Engineer: The target is a DUF5069 domain-containing protein from a Verrucomicrobiota bacterium: MRSACLPHHPAVAYLFLVRTMAPLDLTKTSPRSPRQELRGLCMLPRMIDIARAMLPGGDVGDYEIGREKTLSAVVLGVFGMSVRQFVQVVRDARTDDDVAEWLWPAATMPPDTLSTRLRGVTVSDVPAELRPEFQRLYSAEHPPDRLVFDVLDADDARAFARMA

The starting design is an 87-residue minibinder: MEVFTLPREDYEQLFWAGWWQFSRFFGARDDPDRRNPVRILPDPEEGLITIIVDVDDLDDLDDEEREELRELRDFIREFIREEEEER

Structure prediction before any mutation:
Amino acid sequence: MRSACLPHHPAVAYLFLVRTMAPLDLTKTSPRSPRQELRGLCMLPRMIDIARAMLPGGDVGDYEIGREKTLSAVVLGVFGMSVRQFVQVVRDARTDDDVAEWLWPAATMPPDTLSTRLRGVTVSDVPAELRPEFQRLYSAEHPPDRLVFDVLDADDARAFARMA
Amino acid sequence: MEVFTLPREDYEQLFWAGWWQFSRFFGARDDPDRRNPVRILPDPEEGLITIIVDVDDLDDLDDEEREELRELRDFIREFIREEEEER
Repeated sequence: MRSACLPHHPAVAYLFLVRTMAPLDLTKTSPRSPRQELRGLCMLPRMIDIARAMLPGGDVGDYEIGREKTLSAVVLGVFGMSVRQFVQVVRDARTDDDVAEWLWPAATMPPDTLSTRLRGVTVSDVPAELRPEFQRLYSAEHPPDRLVFDVLDADDARAFARMA
Repeated sequence: MEVFTLPREDYEQLFWAGWWQFSRFFGARDDPDRRNPVRILPDPEEGLITIIVDVDDLDDLDDEEREELRELRDFIREFIREEEEER
């Protein structure tokens, strides 16, 4: 009985038109922290926000997923997918949980095991060949025991402090 | 094209031994009309992971990409050889 409205009624029209996630503008709002979890996997809510910014009408700003030598590429690798495939999954999803439903059957290791490993990655865990680019992307040198998730949180804060 | 099949636990060891330095291919190939040069296919019912590495059959790889892909293939071969010797 809930859907007896005409197509032009705002509630019914909204339900019929909102079948996928809305685009996001990351020049105006920060993506979720890498510590946020979807079904126990960190990084994934952040990656969804960046993928939403890649949709038509969105704006990624300076954010990216799947760049070689980054933790988001590791997550994509665990699910065996490319950036474009991930963006397509997000485009066709209505909610974060729909994304998880698509991803979980393809996991090559338990997502909670992956989550634990990602949370513990420090600056000293970054391969030596990658450290110059890492420091350039995230500005100043960081101590070797600093968590990479702390680096990402600090970078988010810096990006939006300039706009405030 | 080379195909490797591993128990899931061995794949997890391979992944953390150095797999993530090869993540260049898991984020770099984004053409839905072409196969990815590295494909990972889980079989949860059998507890296996299949890795497919396709160095020579994809025409759109440049020389640097092919060399990196050969290095990954060789790394996987050596890992499997070492695991078989340690059993």

How does it sit?

Analyst: Every structure and binding effect here is computed, not measured. The binder's first helix makes most of the contacts. F15 rests on target V74, V78 and M109, W16 on target M109, L114 and R117, and W20 on target P127. The following loop reaches target R84.

Engineer: Binder Y11 and I49 lie against target T108, while D31 grazes target R84. Tell me whether Y11R/D31E/I49M affects binding.

Analyst: It seems to: predicted binding weakens sharply, so the start remains our reference, the best design so far. The variant has no reliable placement. Losing the ring against target T108 may matter, but the replacements can't be separated.

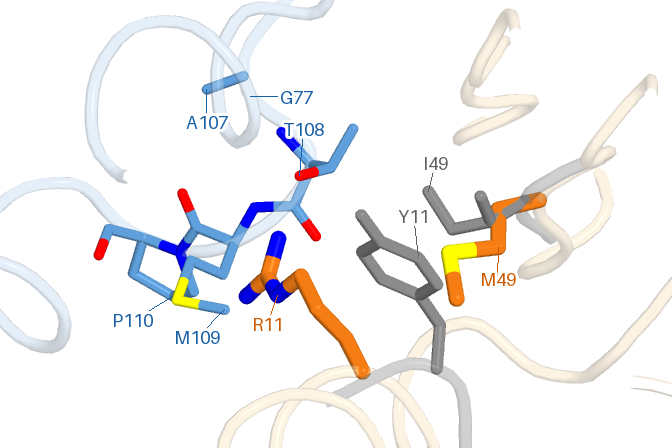
Y11R and I49M overlaid on the earlier pose near target T108 and M109, with old side chains gray, new ones orange and target residues blue. The close-ups each come from a single predicted structure, whose polar contacts are dashed; the text follows the consensus of the predictions, so the two can differ.

Engineer: Binder R8 only brushes target T108 and P110. True or false: R8A changes binding very little.

Analyst: True, as predicted. Alanine makes no lasting contact, and the arginine probably contributes little.

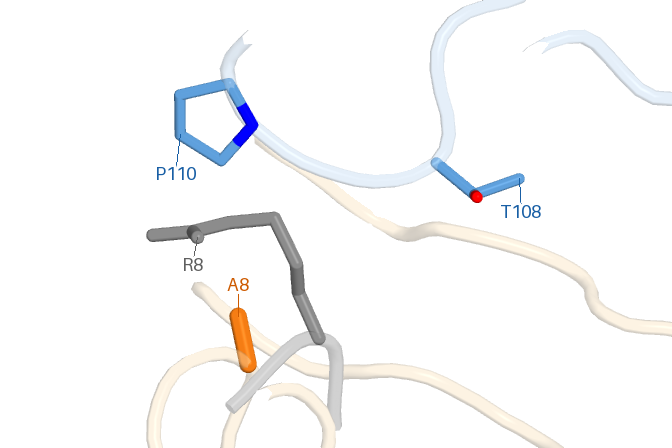
R8A beside target T108 and P110.

Engineer: Binder R24 touches target E68, close to the like charge of target K69. Should R24Y go into affinity maturation?

Analyst: Optional; modelled binding seems unaffected, and R24 stays. Tyrosine lies against both residues, and binder W19 reaches target V121. Relief from repulsion may be offset by lost attraction to the glutamate.

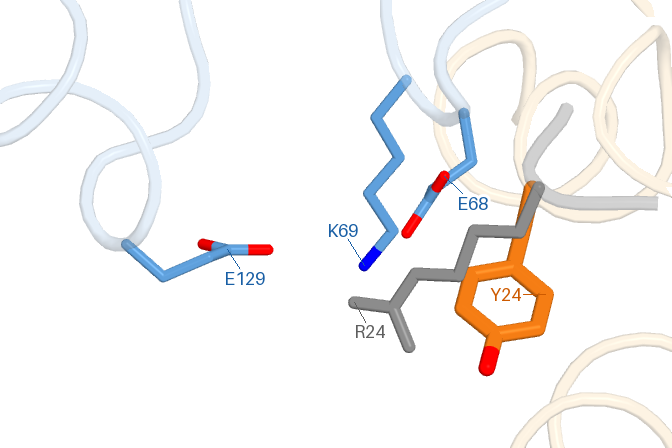
R24Y with target E68, K69 and E129.

Engineer: Binder D30 leans on target R84 and hydrogen-bonds with it. Does D30G sacrifice binding strength?

Analyst: No, predicted strength is preserved, and the reference stands. Glycine loses those contacts, but new ones may compensate: binder W19 meets target V121, while binder W20 and A28 hydrogen-bond to the backbones of target D125 and G66, respectively.

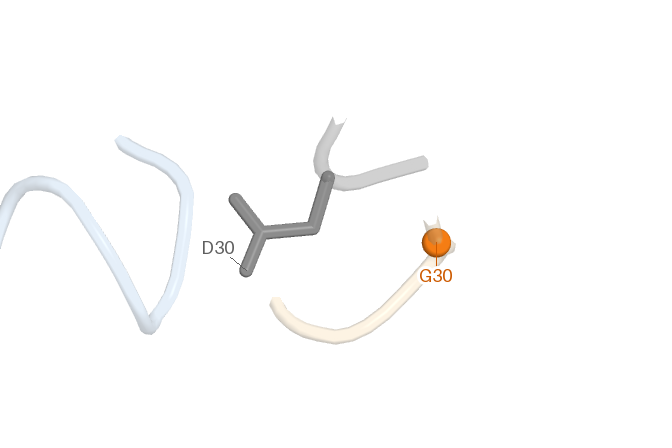
D30G, with the old binder laid onto the new pose and no target residue near enough to draw.

Engineer: Binder S23 skims target E68, K69 and A73, and F26 covers target G77. Briefly: S23F/F26N and binding?

Analyst: The pair is predicted to impair it. F23 contacts target K69 and V74, and N26 stays against target G77, hydrogen-bonding to its backbone. Added bulk at 23 or burial of a polar group at 26 could cost more than these contacts return.

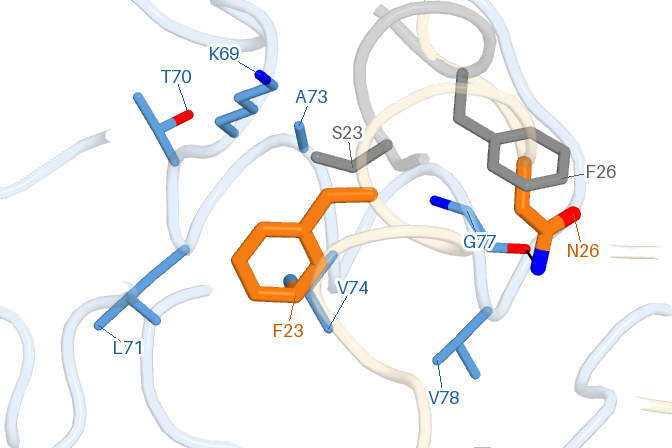
S23F/F26N near target K69, V74 and G77.

Engineer: G27, in the binder's loop, hardly reaches target G66 and V83. Does G27I outperform the reference at binding?

Analyst: Yes, by a wide predicted margin, and it becomes the reference. Binder I27 and W19 settle on target A73, W20's backbone bonds to target K69, and A28 meets target M81, while F26 eases off target G77. Isoleucine probably fills hydrophobic space that glycine leaves empty, and may stiffen the loop.

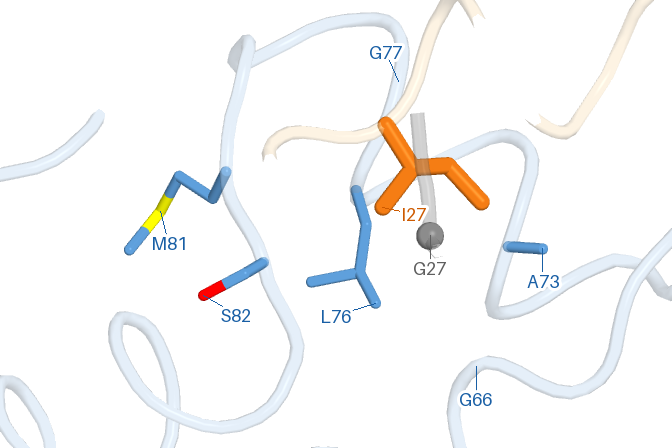
G27I near target A73, L76 and M81, with the old binder laid onto the new pose.

Engineer: Binder R24 now forms a salt bridge with target E68, and D30 hydrogen-bonds to target S82 and the backbone of V83 and R84. Tell me whether R24M/D30N affects binding.

Analyst: It appears to: computed binding falls steeply. The binder shifts, leaving M24 on target K69 and N30 on target V83. Losing the salt bridge and those hydrogen bonds is a plausible cause, though neither replacement is isolated.

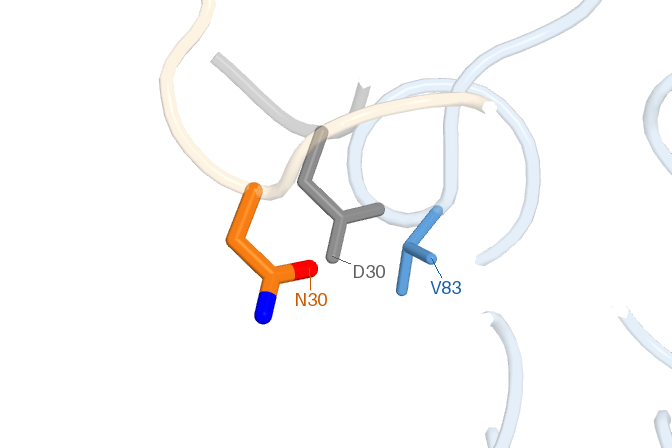
D30N beside target V83, with the old binder laid onto the new pose.

Engineer: Binder F26 now just grazes target G77. True or false: F26L changes binding very little.

Analyst: False; predicted binding deteriorates. Leucine does rest on target G77, but despite gains elsewhere, binder Y11, F15 and W19 lose target T108, V78 and A73, respectively. The exchange may seat the helix less well.

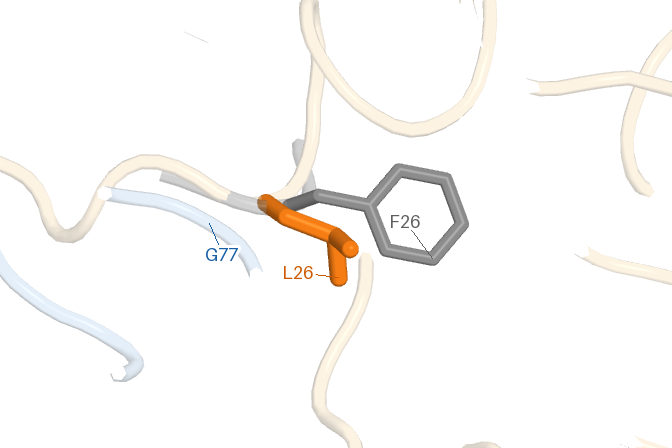
F26L beside target G77.

Engineer: Binder F15 sits on target V74, V78 and M109, and D30 bonds to target S82 through R84. Should F15Y/D30R go into affinity maturation?

Analyst: No; it is expected to undermine binding severely. Tyrosine hydrogen-bonds to the backbone of target V74 but leaves M109, and arginine scarcely reaches target R84. A hydroxyl may suit this greasy patch poorly, and the two arginines may repel.

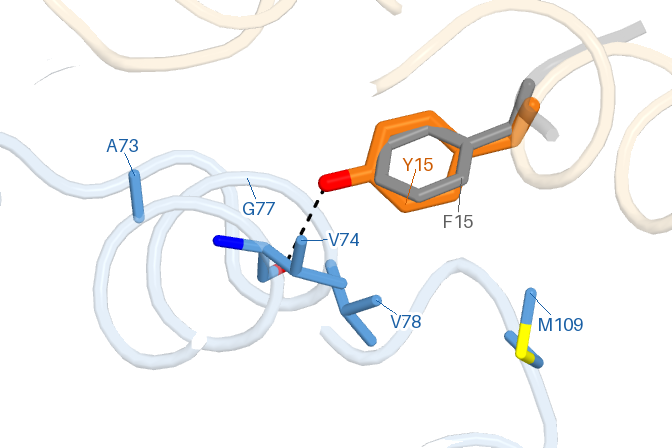
F15Y among target V74, G77, V78 and M109.

Engineer: On that same patch, does F15W alone sacrifice binding strength?

Analyst: Yes, a great deal in the prediction. Tryptophan keeps phenylalanine's partners and adds target G77, but binder W16 loses target M109, W19 loses target A73, and W20 loses its bond to target K69. The larger ring seems to displace its neighbours.

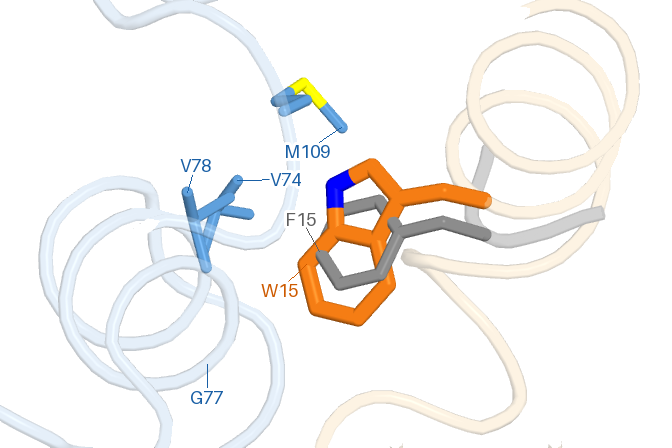
F15W against target V74, G77, V78 and M109.

Engineer: Besides that backbone bond, binder W20 nestles against target K69, V126, P127 and L130. Briefly: W20E and binding?

Analyst: Predicted binding is badly impaired, and no dependable pose emerges. A carboxylate is probably a poor substitute for a ring on this mostly nonpolar surface, even with a lysine nearby.

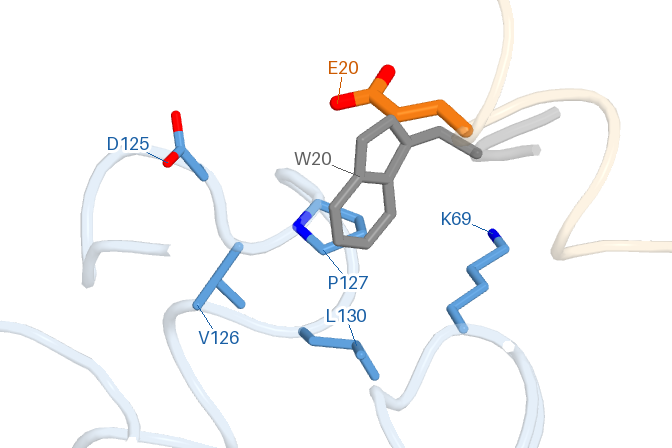
W20E with target K69, V126, P127 and L130.

Engineer: R8M/W20Y changes that same tryptophan and binder R8, which brushes target T108. Does this design outperform the reference?

Analyst: Yes, it is predicted to bind better and becomes the reference. Binder M8 and P42 both rest on target T108, while Y20 keeps only target P127. Methionine's packing may outweigh the smaller ring's losses, but neither replacement can take the credit alone.

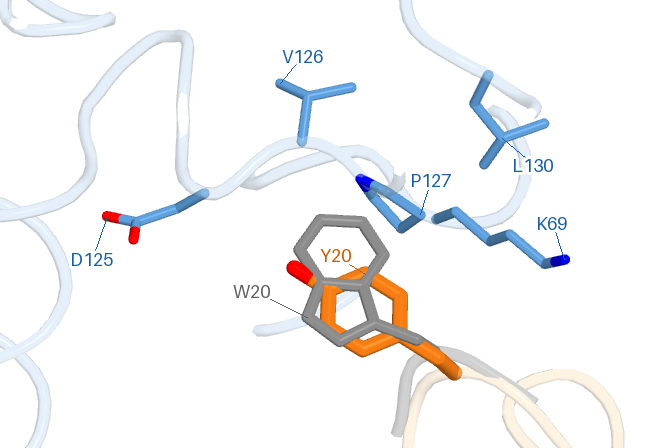
W20Y near target K69, P127 and L130.

Engineer: Binder Y20 touches target P127, A28 touches target M81 and S82, and D30 still bonds to target S82 through R84. Tell me whether Y20W/A28P/D30E affects binding.

Analyst: It seems to: modelled binding improves, and all three carry forward. W20 regains target K69 and L130, P28 lies on target G80 and M81, and E30 rests on target S82 and V83 while bonding to the target backbone at V83 and R84. The broader ring, a stiffer loop and a longer acid could each help.

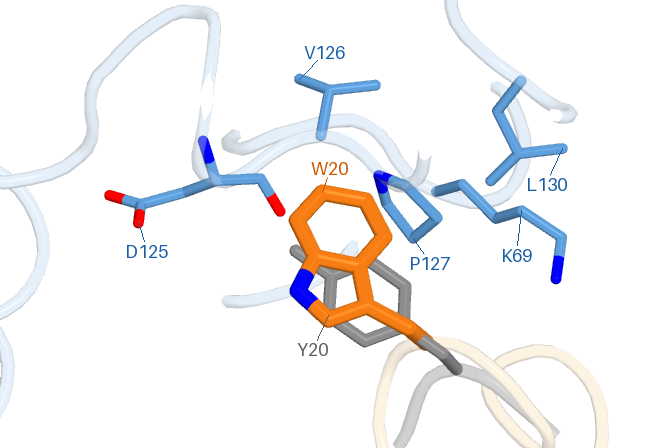
Y20W with target K69, P127 and L130.

Engineer: Binder W19 covers target A73 and V74, while Q21 has no steady partner. True or false: W19M/Q21Y changes binding very little.

Analyst: False; computed binding deteriorates greatly. Y21 reaches target P127 and hydrogen-bonds to target E129, but M19 keeps only target V74, and binder W20, E30 and P42 each lose an interaction. The tryptophan may brace the interface, or the tyrosine may disturb it.

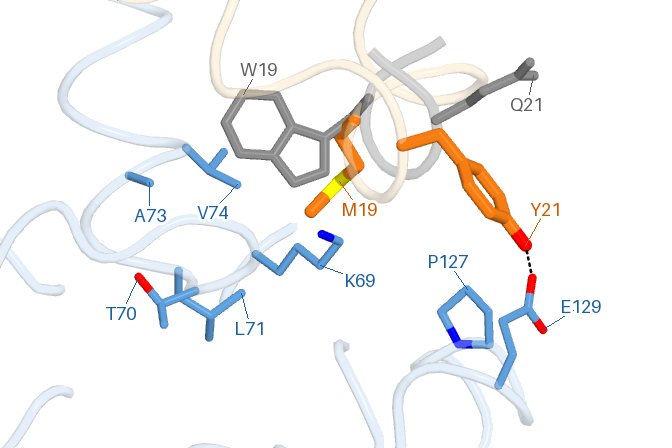
W19M/Q21Y near target A73, V74, P127 and E129.

Engineer: Binder W20 contacts target K69, P127 and L130. Should W20F go into affinity maturation?

Analyst: Optional; predicted binding is about the same, so W20 stays. Phenylalanine loses target L130 but keeps K69 and P127, including the backbone bond. A smaller aromatic ring apparently suffices.

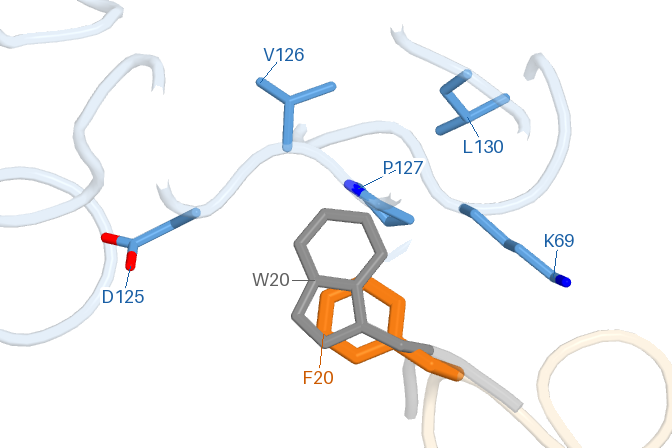
W20F beside target K69, P127 and L130.

Engineer: Which design comes out best overall?

Analyst: The one carrying R8M/G27I/A28P/D30E, which has a confidently modelled interface and is predicted to bind far better than the start: MEVFTLPMEDYEQLFWAGWWQFSRFFIPREDPDRRNPVRILPDPEEGLITIIVDVDDLDDLDDEEREELRELRDFIREFIREEEEER

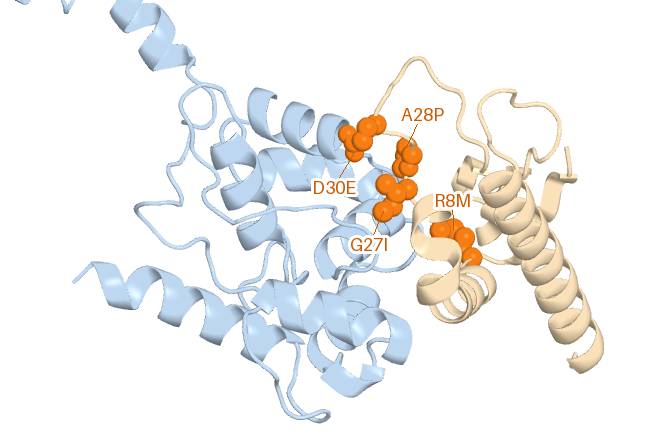
The final complex, with the target pale blue, the binder pale orange and side chains that differ from the start as orange spheres.

Engineer: What does this target want from a binder?

Analyst: The predictions favor an aromatic helix face, with binder F15, W16 and W19 over the hydrophobic patch around target A73, V74, V78 and M109. Position 15 prefers phenylalanine to tryptophan, while position 20, against target P127, accepts either but not glutamate. In the binder's loop, isoleucine at 27 gives the clearest single gain. Proline at 28, an acid at 30 facing the backbone of target V83 and R84, and methionine at 8 on target T108 are favored in combination, although the acid is dispensable in the starting design.

The predictions argue against leucine at binder 26 and, from combined replacements only, against disturbing binder Y11, W19 or the R24 salt bridge. A new contact is a poor guide by itself, since several designs gain one and still lose predicted affinity.